Side-chain edits in a nanobody designed against an Ahrensia DUF3168 domain-containing protein

Target sequence: MSAGALQKALFDLLSQDPALTGLLGDERVHDAVPKNRKFPFLVIGDLTANDWSTSDYLGQAFIVTLRVWSSAQGRKEIYDICQRVRTLMKSDIQLPNGSQSHLVMTWPVSERFEREIAARSMRATLRFRILLEPKN

Starting nanobody (VHH) sequence: EVQLVESGGGLVQPGGSLRLSCVGSGRIVSIYPMGWYRQAPGQEPEFLARILRSGSTRYADSVKGRFTISRDLAKSTVYLQMDYLKPEDTAVYYCNAILPERSKPAWGQGTQVTVSS

Backbone model:
């Protein structure tokens, strides 16, 4: 339930930002690695949900994995894309109308940059922890 | 050390207003999401309002339009302005902070609000 709302909010956030679209190009945000890889692109990976509740608080935490691929020479392109992603992930992220939860906080967990020699590309893996709490 | 201290509770007549304060130690109010809850005897705490690090606010439907969360960063204080109070608003009111490195929120001690003739 909350996972679907969060997925949609992240897709809308990342696919509709003019600065990120300027860095990636049109239609470069995906929910799965595309068949025809047009670099650069970003994939919203799995959402792993964990209960973050106590006797006195109801909440749900997610680990979200975002991956970015770049075929540019050097690392400037992928660093610029990832910096914009980090900025957007810290913003006031709205869940879709009718959602039963609020997004409370996002914080970074890890960043990893890897060369993919066979594809002559660089991949960044960014992980964020996101806390949601019920509206009511 | 994380410390949150609520104040401003008391007795008020129906239709009245009250402003609660929550003073947070250090820089808690500026860097963590802050919120207000209330708990009547024998019930679970009820979410009322949240103010995010960005300053954006969220409200429970039951209090939207009557309660307002705000903050003063210079005073390290979060406020809950409560207007048009009703007897059913009678409860202990708590503030909390969400710290990402902890497994649970930090809570204050609470302040009693009583709405009655």
């Amino acid at each position: 339930m909350s996972a679907g709302a969060l997925q949609k909010a992240l897709f809308d956030l990342l696919s509709q930002d003019p600065a990120l679209t300027g860095l990636l190009g049109d239609e470069r945000v995906h929910d799965a690695v595309p068949k025809n890889r047009k670099f650069p692109f970003l994939v919203i990976g799995d959402l792993t949900a964990n209960d973050w509740s106590t006797s006195d608080y109801l909440g749900q935490a997610f680990i979200v994995t975002l991956r970015v691929w770049s075929s540019a020479q050097g690392r400037k392109e992928i660093y610029d894309i990832c910096q914009r992603v980090r900025t957007l992930m810290k913003s006031d992220i709205q869940l879709p109308n009718g959602s039963q939860s609020h997004l409370v906080m996002t914080w970074p967990v890890s960043e990893r940059f890897e060369r993919e020699i066979a594809a002559r590309s660089m991949r960044a893996t960014l992980r964020f922890r996101i806390l949601l709490e019920p509206k009511n | 050390e994380v410390q949150l201290v609520e104040s401003g509770g008391g007795l008020v007549q129906p239709g009245g207003s009250l402003r609660l304060s929550c003073v947070g130690s250090g820089r808690i109010v500026s860097i963590y999401p802050m919120g207000w809850y209330r708990q009547a005897p024998g019930q679970e705490p009820e979410f009322l309002a949240r103010i995010l690090r960005s300053g954006s606010t969220r409200y429970a439907d039951s209090v939207k339009g009557r309660f307002t969360i705000s903050r003063d960063l210079a005073k390290s204080t979060v406020y809950l302005q409560m207007d048009y109070l009703k007897p059913e608003d009678t409860a202990v009111y708590y503030c909390n902070a969400i710290l990402p490195e902890r497994s649970k929120p930090a809570w204050g001690q609470g302040t009693q609000v009583t709405v009655s003739s």

The site on the target combined strand residues, including His102, Val104, Met105, Trp107 and Glu133, with loops bearing Trp52, Asp56, Tyr57 and Asp92. In the starting model, the nanobody's CDR1 lay against target Val104 and Met105, CDR2 reached the acidic Asp92 and Glu133, and CDR3 covered a largely hydrophobic patch around Trp52 and Tyr57. Framework residues lined the edges.

All structures and binding effects described here were computed, not measured. Each variant was built on the best design so far, the incumbent, and compared with it. Edits always refer to the nanobody, and numbering is sequential along each chain rather than by an antibody scheme.

With Arg50→Lys + Leu52→Gly + Ser56→Phe + Pro100→Ile, predicted affinity was far lower. In CDR2, Arg50 had formed a salt bridge with target Glu133, Leu52 had rested on target Val104, and Ser56 had hydrogen-bonded to target Asp92. Pro100 in CDR3 had lain against target Met105 and Trp107. The variant could not be placed reliably, and with so many contacts disturbed, no single edit could be blamed.

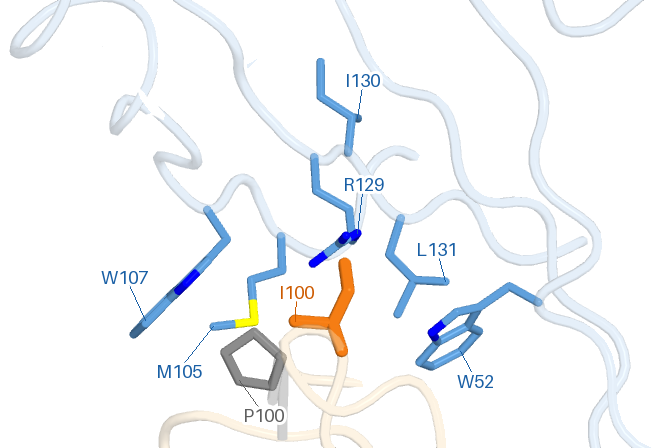
Pro100→Ile near target Met105, Trp107 and Arg129, with the old side chain in gray, the new one in orange and target residues in blue. These views use one predicted model apiece and draw its polar contacts as dashes; the discussion ignores those that don't recur across predictions.

Tyr59→Lys + Pro105→Phe made computed binding go down sharply. Position 59 in CDR2 had no stable contact either way. In CDR3, Pro105 had sat against target Trp52 and Tyr57, whereas phenylalanine met Asp56 and Tyr57. Nanobody Ile98 also lost target Val104 and Leu131, suggesting that the larger ring unseated the loop, despite new hydrogen bonds from CDR2.

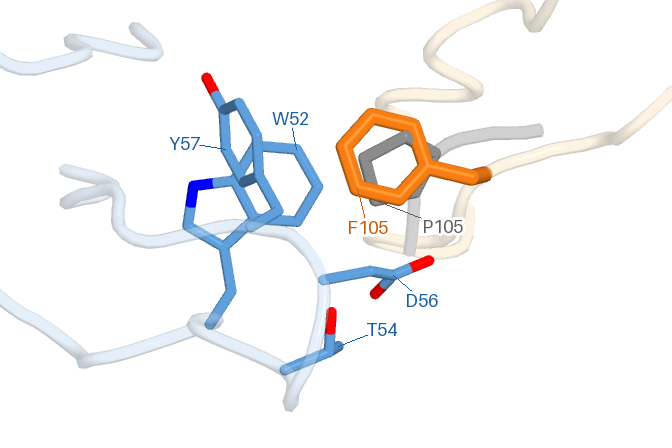
Pro105→Phe beside target Trp52, Asp56 and Tyr57.

The variant Arg50→Tyr + Arg58→Thr + Pro100→Lys + Ser103→Leu was much less likely to bind, by the model, and its orientation was uncertain. It removed the CDR2 arginines that had paired with target Glu133 and Asp92, and put a charge where Pro100 had touched nonpolar target side chains. Either could have been costly. Ser103 in CDR3 had only grazed the target.

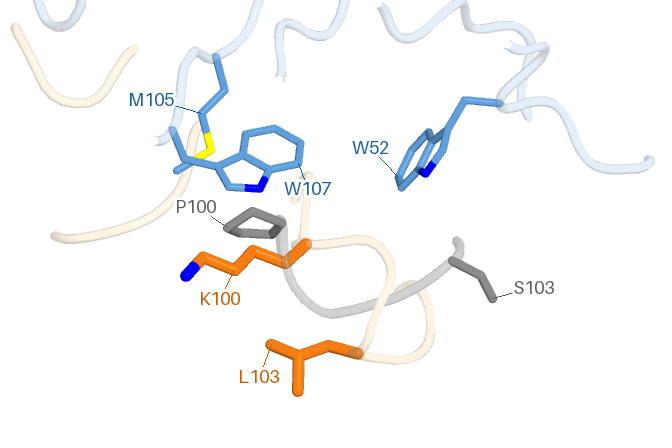
Pro100→Lys and Ser103→Leu, laid onto the incumbent's pose near target Trp52, Met105 and Trp107.

For Leu52→Phe + Lys104→Tyr, predicted affinity decreased greatly, and no dependable complex emerged. Lys104 in CDR3 had merely brushed target Trp52 and Thr54, while Leu52 had been in direct contact with target Val104. A rigid ring may not have fitted the leucine's space, although the edits were not separated.

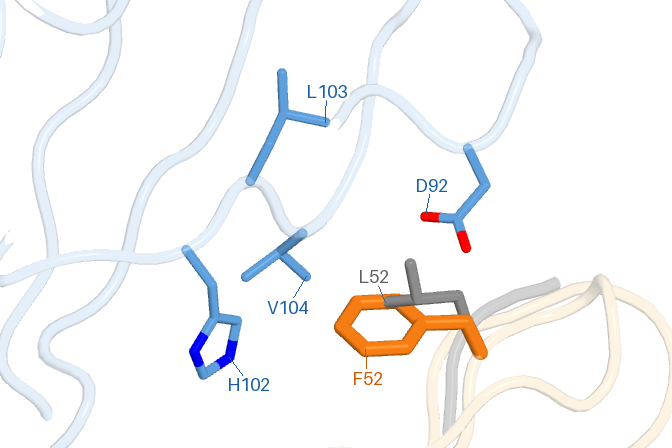
Leu52→Phe near target Asp92, His102 and Val104.

Arg102→Glu + Ser103→Met, both in CDR3, left predicted affinity essentially unchanged. Arg102 had scarcely reached target Trp52, and the glutamate made no lasting contact. Met103 settled against target Trp52 and Arg129, but nanobody Ile98 lost target Val104, so gain and loss may have cancelled. The starting design remained the incumbent.

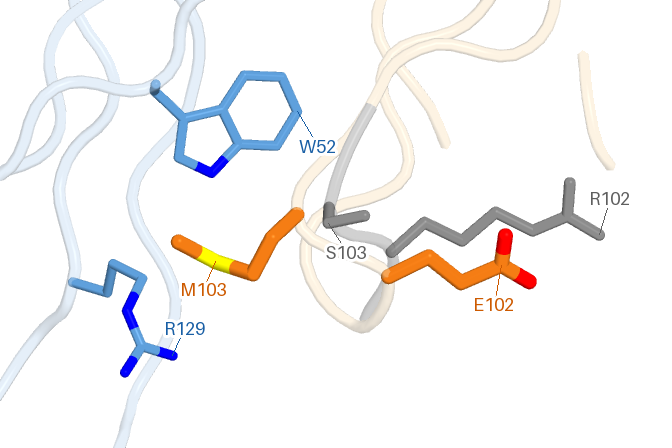
Ser103→Met and Arg102→Glu near target Trp52 and Arg129.

Ser56→Thr + Pro105→Ser was computed to be unfavorable. Threonine preserved the hydrogen bond to target Asp92. Ser105 gave up the proline's contact with target Trp52 and Tyr57 for a backbone hydrogen bond to target Asp56, probably a poor exchange beside aromatic rings. The salt bridge from nanobody Arg58 to target Asp92 also disappeared.

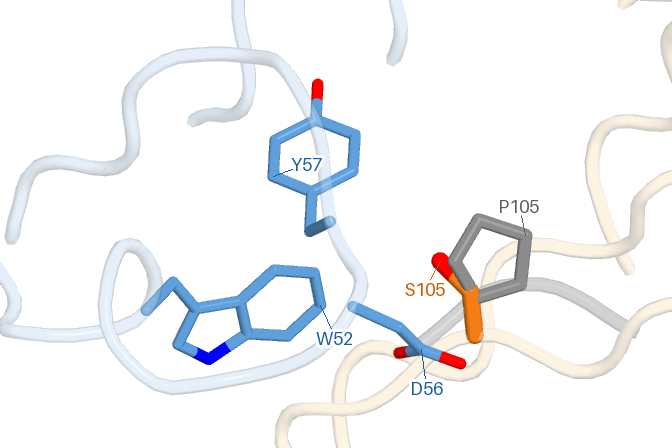
Pro105→Ser beside target Trp52, Asp56 and Tyr57.

Predicted affinity was higher with Ser54→Leu + Lys104→Arg. Ser54 in CDR2 had hardly met target Asp92, whereas leucine lay against Ser91 and Asp92, and the nanobody backbone at positions 54 to 56 hydrogen-bonded to that aspartate. Arg104 formed a salt bridge with target Asp56, which the lysine had not. Closer seating of both loops plausibly outweighed losses that included the salt bridge from nanobody Arg58. This variant became the incumbent.

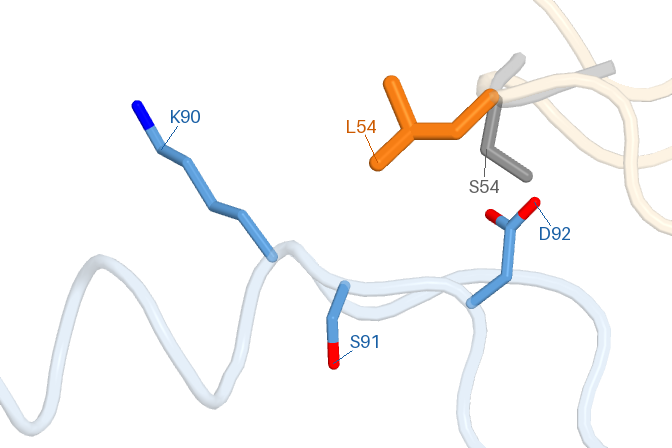
Ser54→Leu beside target Lys90, Ser91 and Asp92.

Under Tyr59→Gly + Pro105→Ser, computed binding went down steeply. Position 59 stayed marginal, and Ser105 again traded contact with the target's aromatic rings for a backbone bond to target Asp56. In the framework, Tyr37 lost target Tyr57 and Glu133, and Phe47 lost target His102. Both edits would be expected to make the backbone more flexible, which may have loosened the fit.

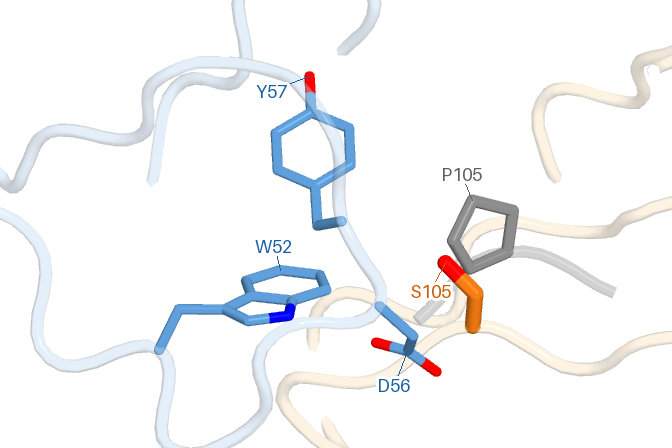
Pro105→Ser near target Trp52, Asp56 and Tyr57.

Arg50→Lys + Ser103→His gave a much lower predicted affinity. Lysine retained the salt bridge to target Glu133, and histidine gained contact with target Trp52, so the edited sites did not explain the result. Elsewhere, nanobody Pro100 lost its backbone hydrogen bond to target Arg129, and nanobody Arg104 its salt bridge to target Asp56. Conserving the charge at position 50 was not sufficient in this combination.

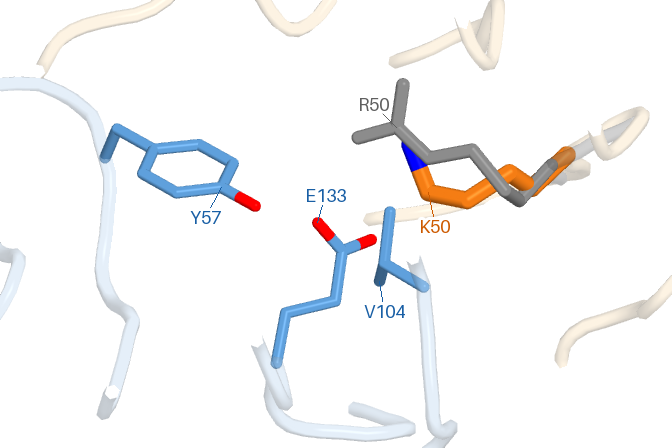
Arg50→Lys near target Tyr57, Val104 and Glu133.

Arg53→Tyr + Ile98→Ser + Arg102→Met + Ser103→Gly was computed to be strongly unfavorable, with no trustworthy binding mode. Ile98 in CDR3 had nestled among target Trp52, Tyr57, Val104 and Leu131, a hydrophobic space that a small polar serine would fill poorly. Arg53 in CDR2 had hydrogen-bonded to the backbone of target Lys90. These changes seemed likelier causes than those at the lightly engaged positions 102 and 103.

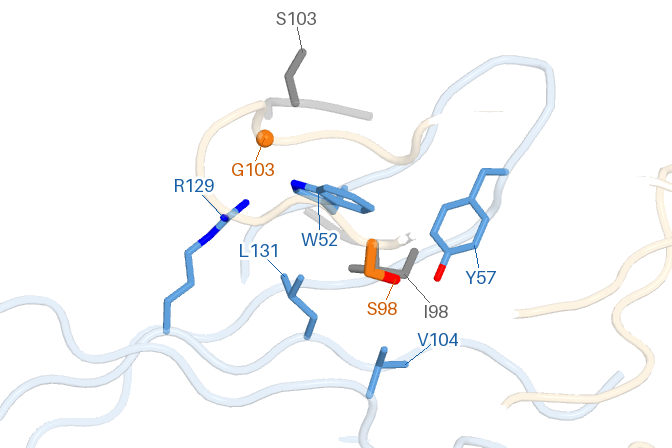
Ile98→Ser and Ser103→Gly, laid onto the incumbent's pose near target Trp52, Tyr57, Val104 and Leu131.

With Ser56→Tyr + Ile98→Met, the nanobody was far less likely to bind, by the model, and its position was unresolved. Ser56 had engaged target Asp92 through both side chain and backbone, an arrangement that an aromatic ring might disrupt. Methionine kept position 98 hydrophobic but lacked isoleucine's branched shape, which may have mattered against the target's nonpolar patch.

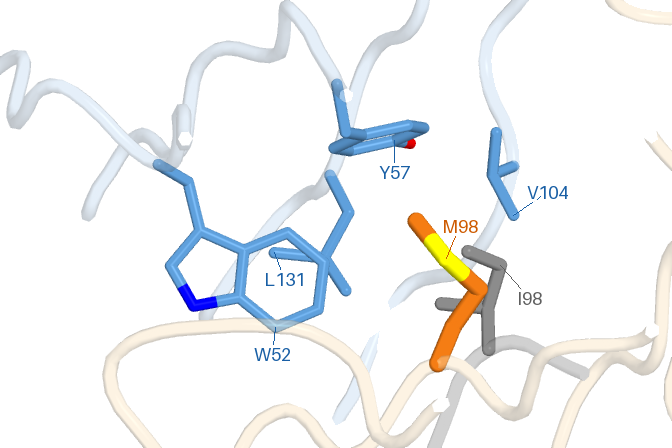
Ile98→Met among target Trp52, Tyr57, Val104 and Leu131.

Tyr32→Phe + Ser56→Arg + Arg58→Tyr + Ser103→Arg increased predicted affinity. Arg56 formed a salt bridge with target Asp92 and extended to Gln94 and the Ile93 backbone, suggesting that a long, flexible cation suited this loop. Tyr58 kept the former arginine's contact with target His102 and exchanged its hydrogen bond to Gln94 for one to Glu133. Arg103 lay along target Trp52 and bonded to the Asp51 backbone, while Phe32 in CDR1 had no persistent contact. Framework Tyr37 and Phe47 lost contacts, but the edits, whose shares could not be separated, were all carried forward.

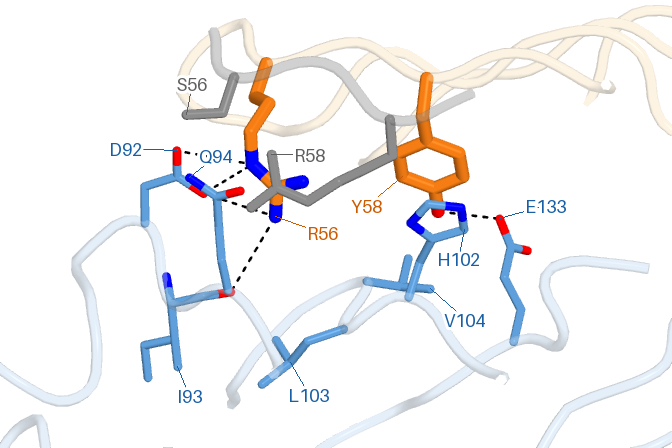
Arg58→Tyr and Ser56→Arg near target Asp92, Gln94, His102 and Glu133.

After Ile28→Thr + Arg102→Glu, computed binding stayed about level. Neither position 28 in CDR1 nor position 102 in CDR3 held a stable contact before or after, which probably explained why even a charge reversal was tolerated. The incumbent was retained.

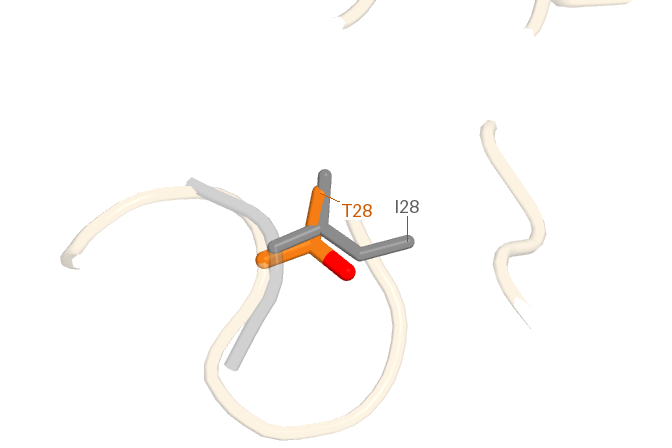
Ile28→Thr, with no target residue close enough to be drawn.

Predicted affinity was markedly lower for Leu54→Ser + Tyr58→Lys. Serine withdrew from target Ser91 and only skimmed Asp92. Lysine kept target His102 and bonded to Gln94, but gave up the tyrosine's hold on Glu133. Nanobody Arg53 also lost the backbone of target Lys90. Framework Tyr37 regained its contacts, apparently without making up for the looser CDR2.

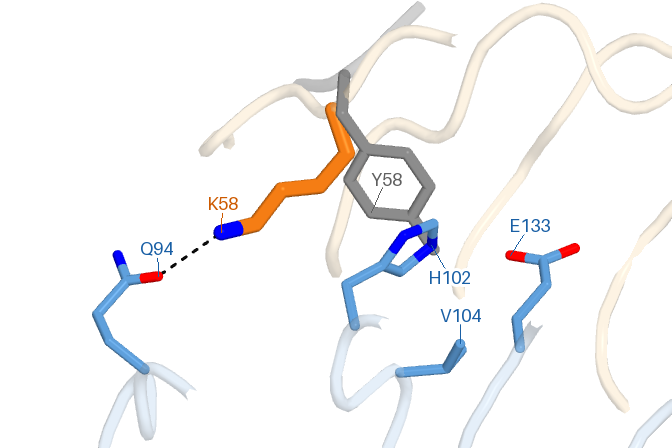
Tyr58→Lys near target Gln94, His102 and Glu133.

Phe32→Glu + Arg50→His + Arg53→Tyr + Leu54→Gln made computed binding go down heavily and yielded no credible complex. Histidine, shorter and mostly neutral, was unlikely to reproduce the salt bridge to target Glu133. The edits at 53 and 54 replaced side chains that had held the target's Lys90–Asp92 stretch, whereas Phe32 had lacked a regular partner.

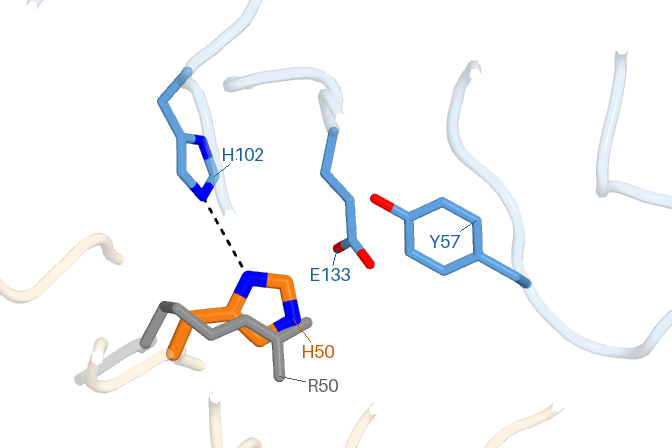
Arg50→His near target Tyr57, His102 and Glu133.

Leu99→Phe + Glu101→Phe, both in CDR3, was computed to be favorable. Direct contacts offered little explanation: Phe99, like the leucine, only grazed target Trp52, now also brushing Leu131, and position 101 remained unengaged. The intervening Pro100 regained its backbone hydrogen bond to target Arg129, while nanobody Ile98 lost target Trp52. The effect may have come through loop shape or removal of a negative charge. Both edits entered the incumbent.

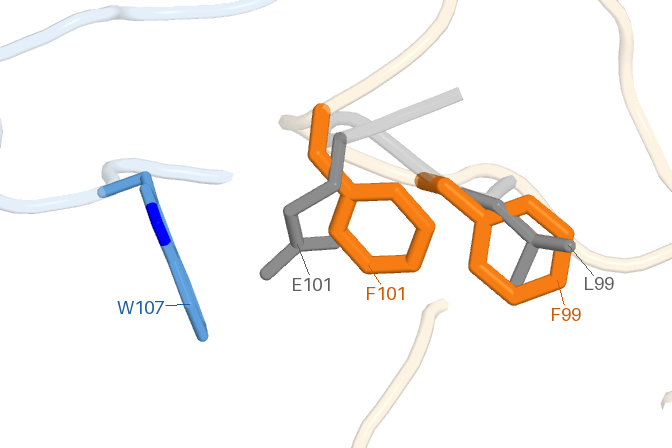
Leu99→Phe and Glu101→Phe near target Trp107.

For Phe32→Val + Leu54→Lys + Arg56→Asn + Tyr58→Thr, predicted affinity decreased substantially. Phe32 had by then come to rest on target Met105, which valine did not reach. Lys54 kept target Asp92 but not Ser91. Asn56 offered Asp92 a hydrogen bond in place of a salt bridge and fell short of target Ile93 and Gln94. Thr58 engaged target His102 and Lys135 but lost Glu133. New framework contacts did not appear to compensate.

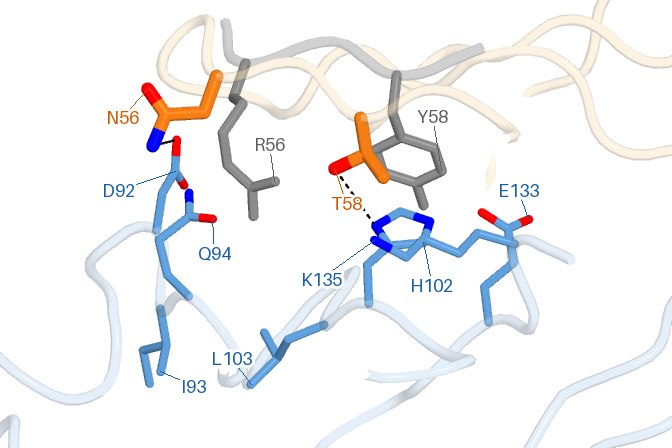
Arg56→Asn and Tyr58→Thr near target Asp92, Gln94, His102 and Glu133.

Leu52→Phe + Leu54→Val + Arg102→Asp + Arg104→Lys left the nanobody much less likely to bind, by the model, and without a well-defined placement. Arg102 and Arg104 were only lightly touching the target at this stage. Suspicion therefore fell on CDR2, where phenylalanine may have crowded target Val104 and valine may have been too short to reach target Ser91.

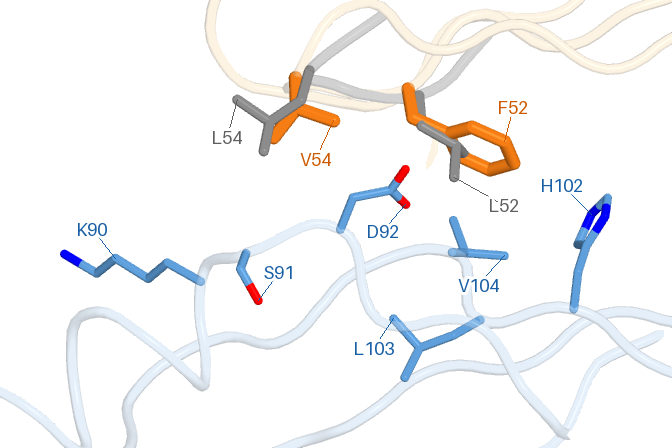
Leu52→Phe and Leu54→Val near target Ser91, Asp92 and Val104.

The best design overall carried Tyr32→Phe + Ser54→Leu + Ser56→Arg + Arg58→Tyr + Leu99→Phe + Glu101→Phe + Ser103→Arg + Lys104→Arg. Its predicted affinity was far higher than that of the starting design, and its interface was modelled with confidence.

Final nanobody sequence: EVQLVESGGGLVQPGGSLRLSCVGSGRIVSIFPMGWYRQAPGQEPEFLARILRLGRTYYADSVKGRFTISRDLAKSTVYLQMDYLKPEDTAVYYCNAIFPFRRRPAWGQGTQVTVSS

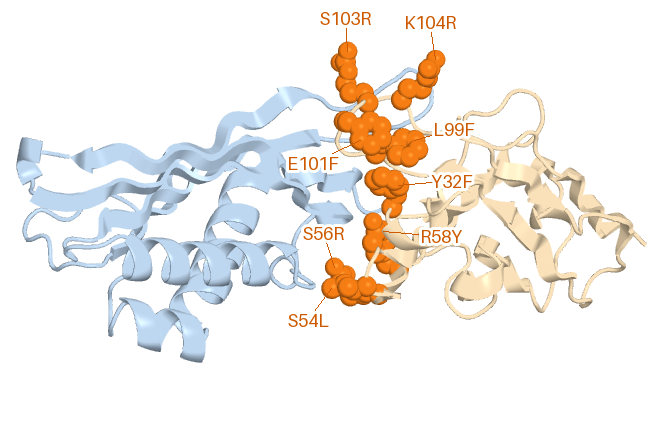
The final complex, with the target in pale blue, the nanobody in pale orange and the side chains that differ from the start as orange spheres.

Because edits always came in groups, preferences at single positions remained inferences. In CDR2, the predictions favored long cationic side chains facing the target's acids, with Arg50 at Glu133 and Arg56 at Asp92, together with Arg53 bonding to the target's Lys90 backbone. They also favored leucine at 52 against target Val104, leucine at 54 against target Ser91 and Asp92, and a tyrosine at 58 that spanned target His102 and Glu133.

On the nonpolar side, the predictions favored keeping nanobody Ile98 and Pro105 against target Tyr57, and Pro100 against target Met105 and Trp107. Nanobody Phe32 and Pro33 covered target Met105, Arg103 lay on target Trp52, and framework Trp107 engaged target Asp56. Phenylalanines at 99 and 101 were favored as a pair despite little direct contact, and positions 28 and 102 tolerated the threonine and glutamate tried there.

The predictions argued against aromatic rings at nanobody positions 52, 53 and 56, and against replacing Arg50, Ile98, Pro100 or Pro105. Every variant that did so had lower predicted affinity, even where the replacement kept the original charge or hydrophobicity.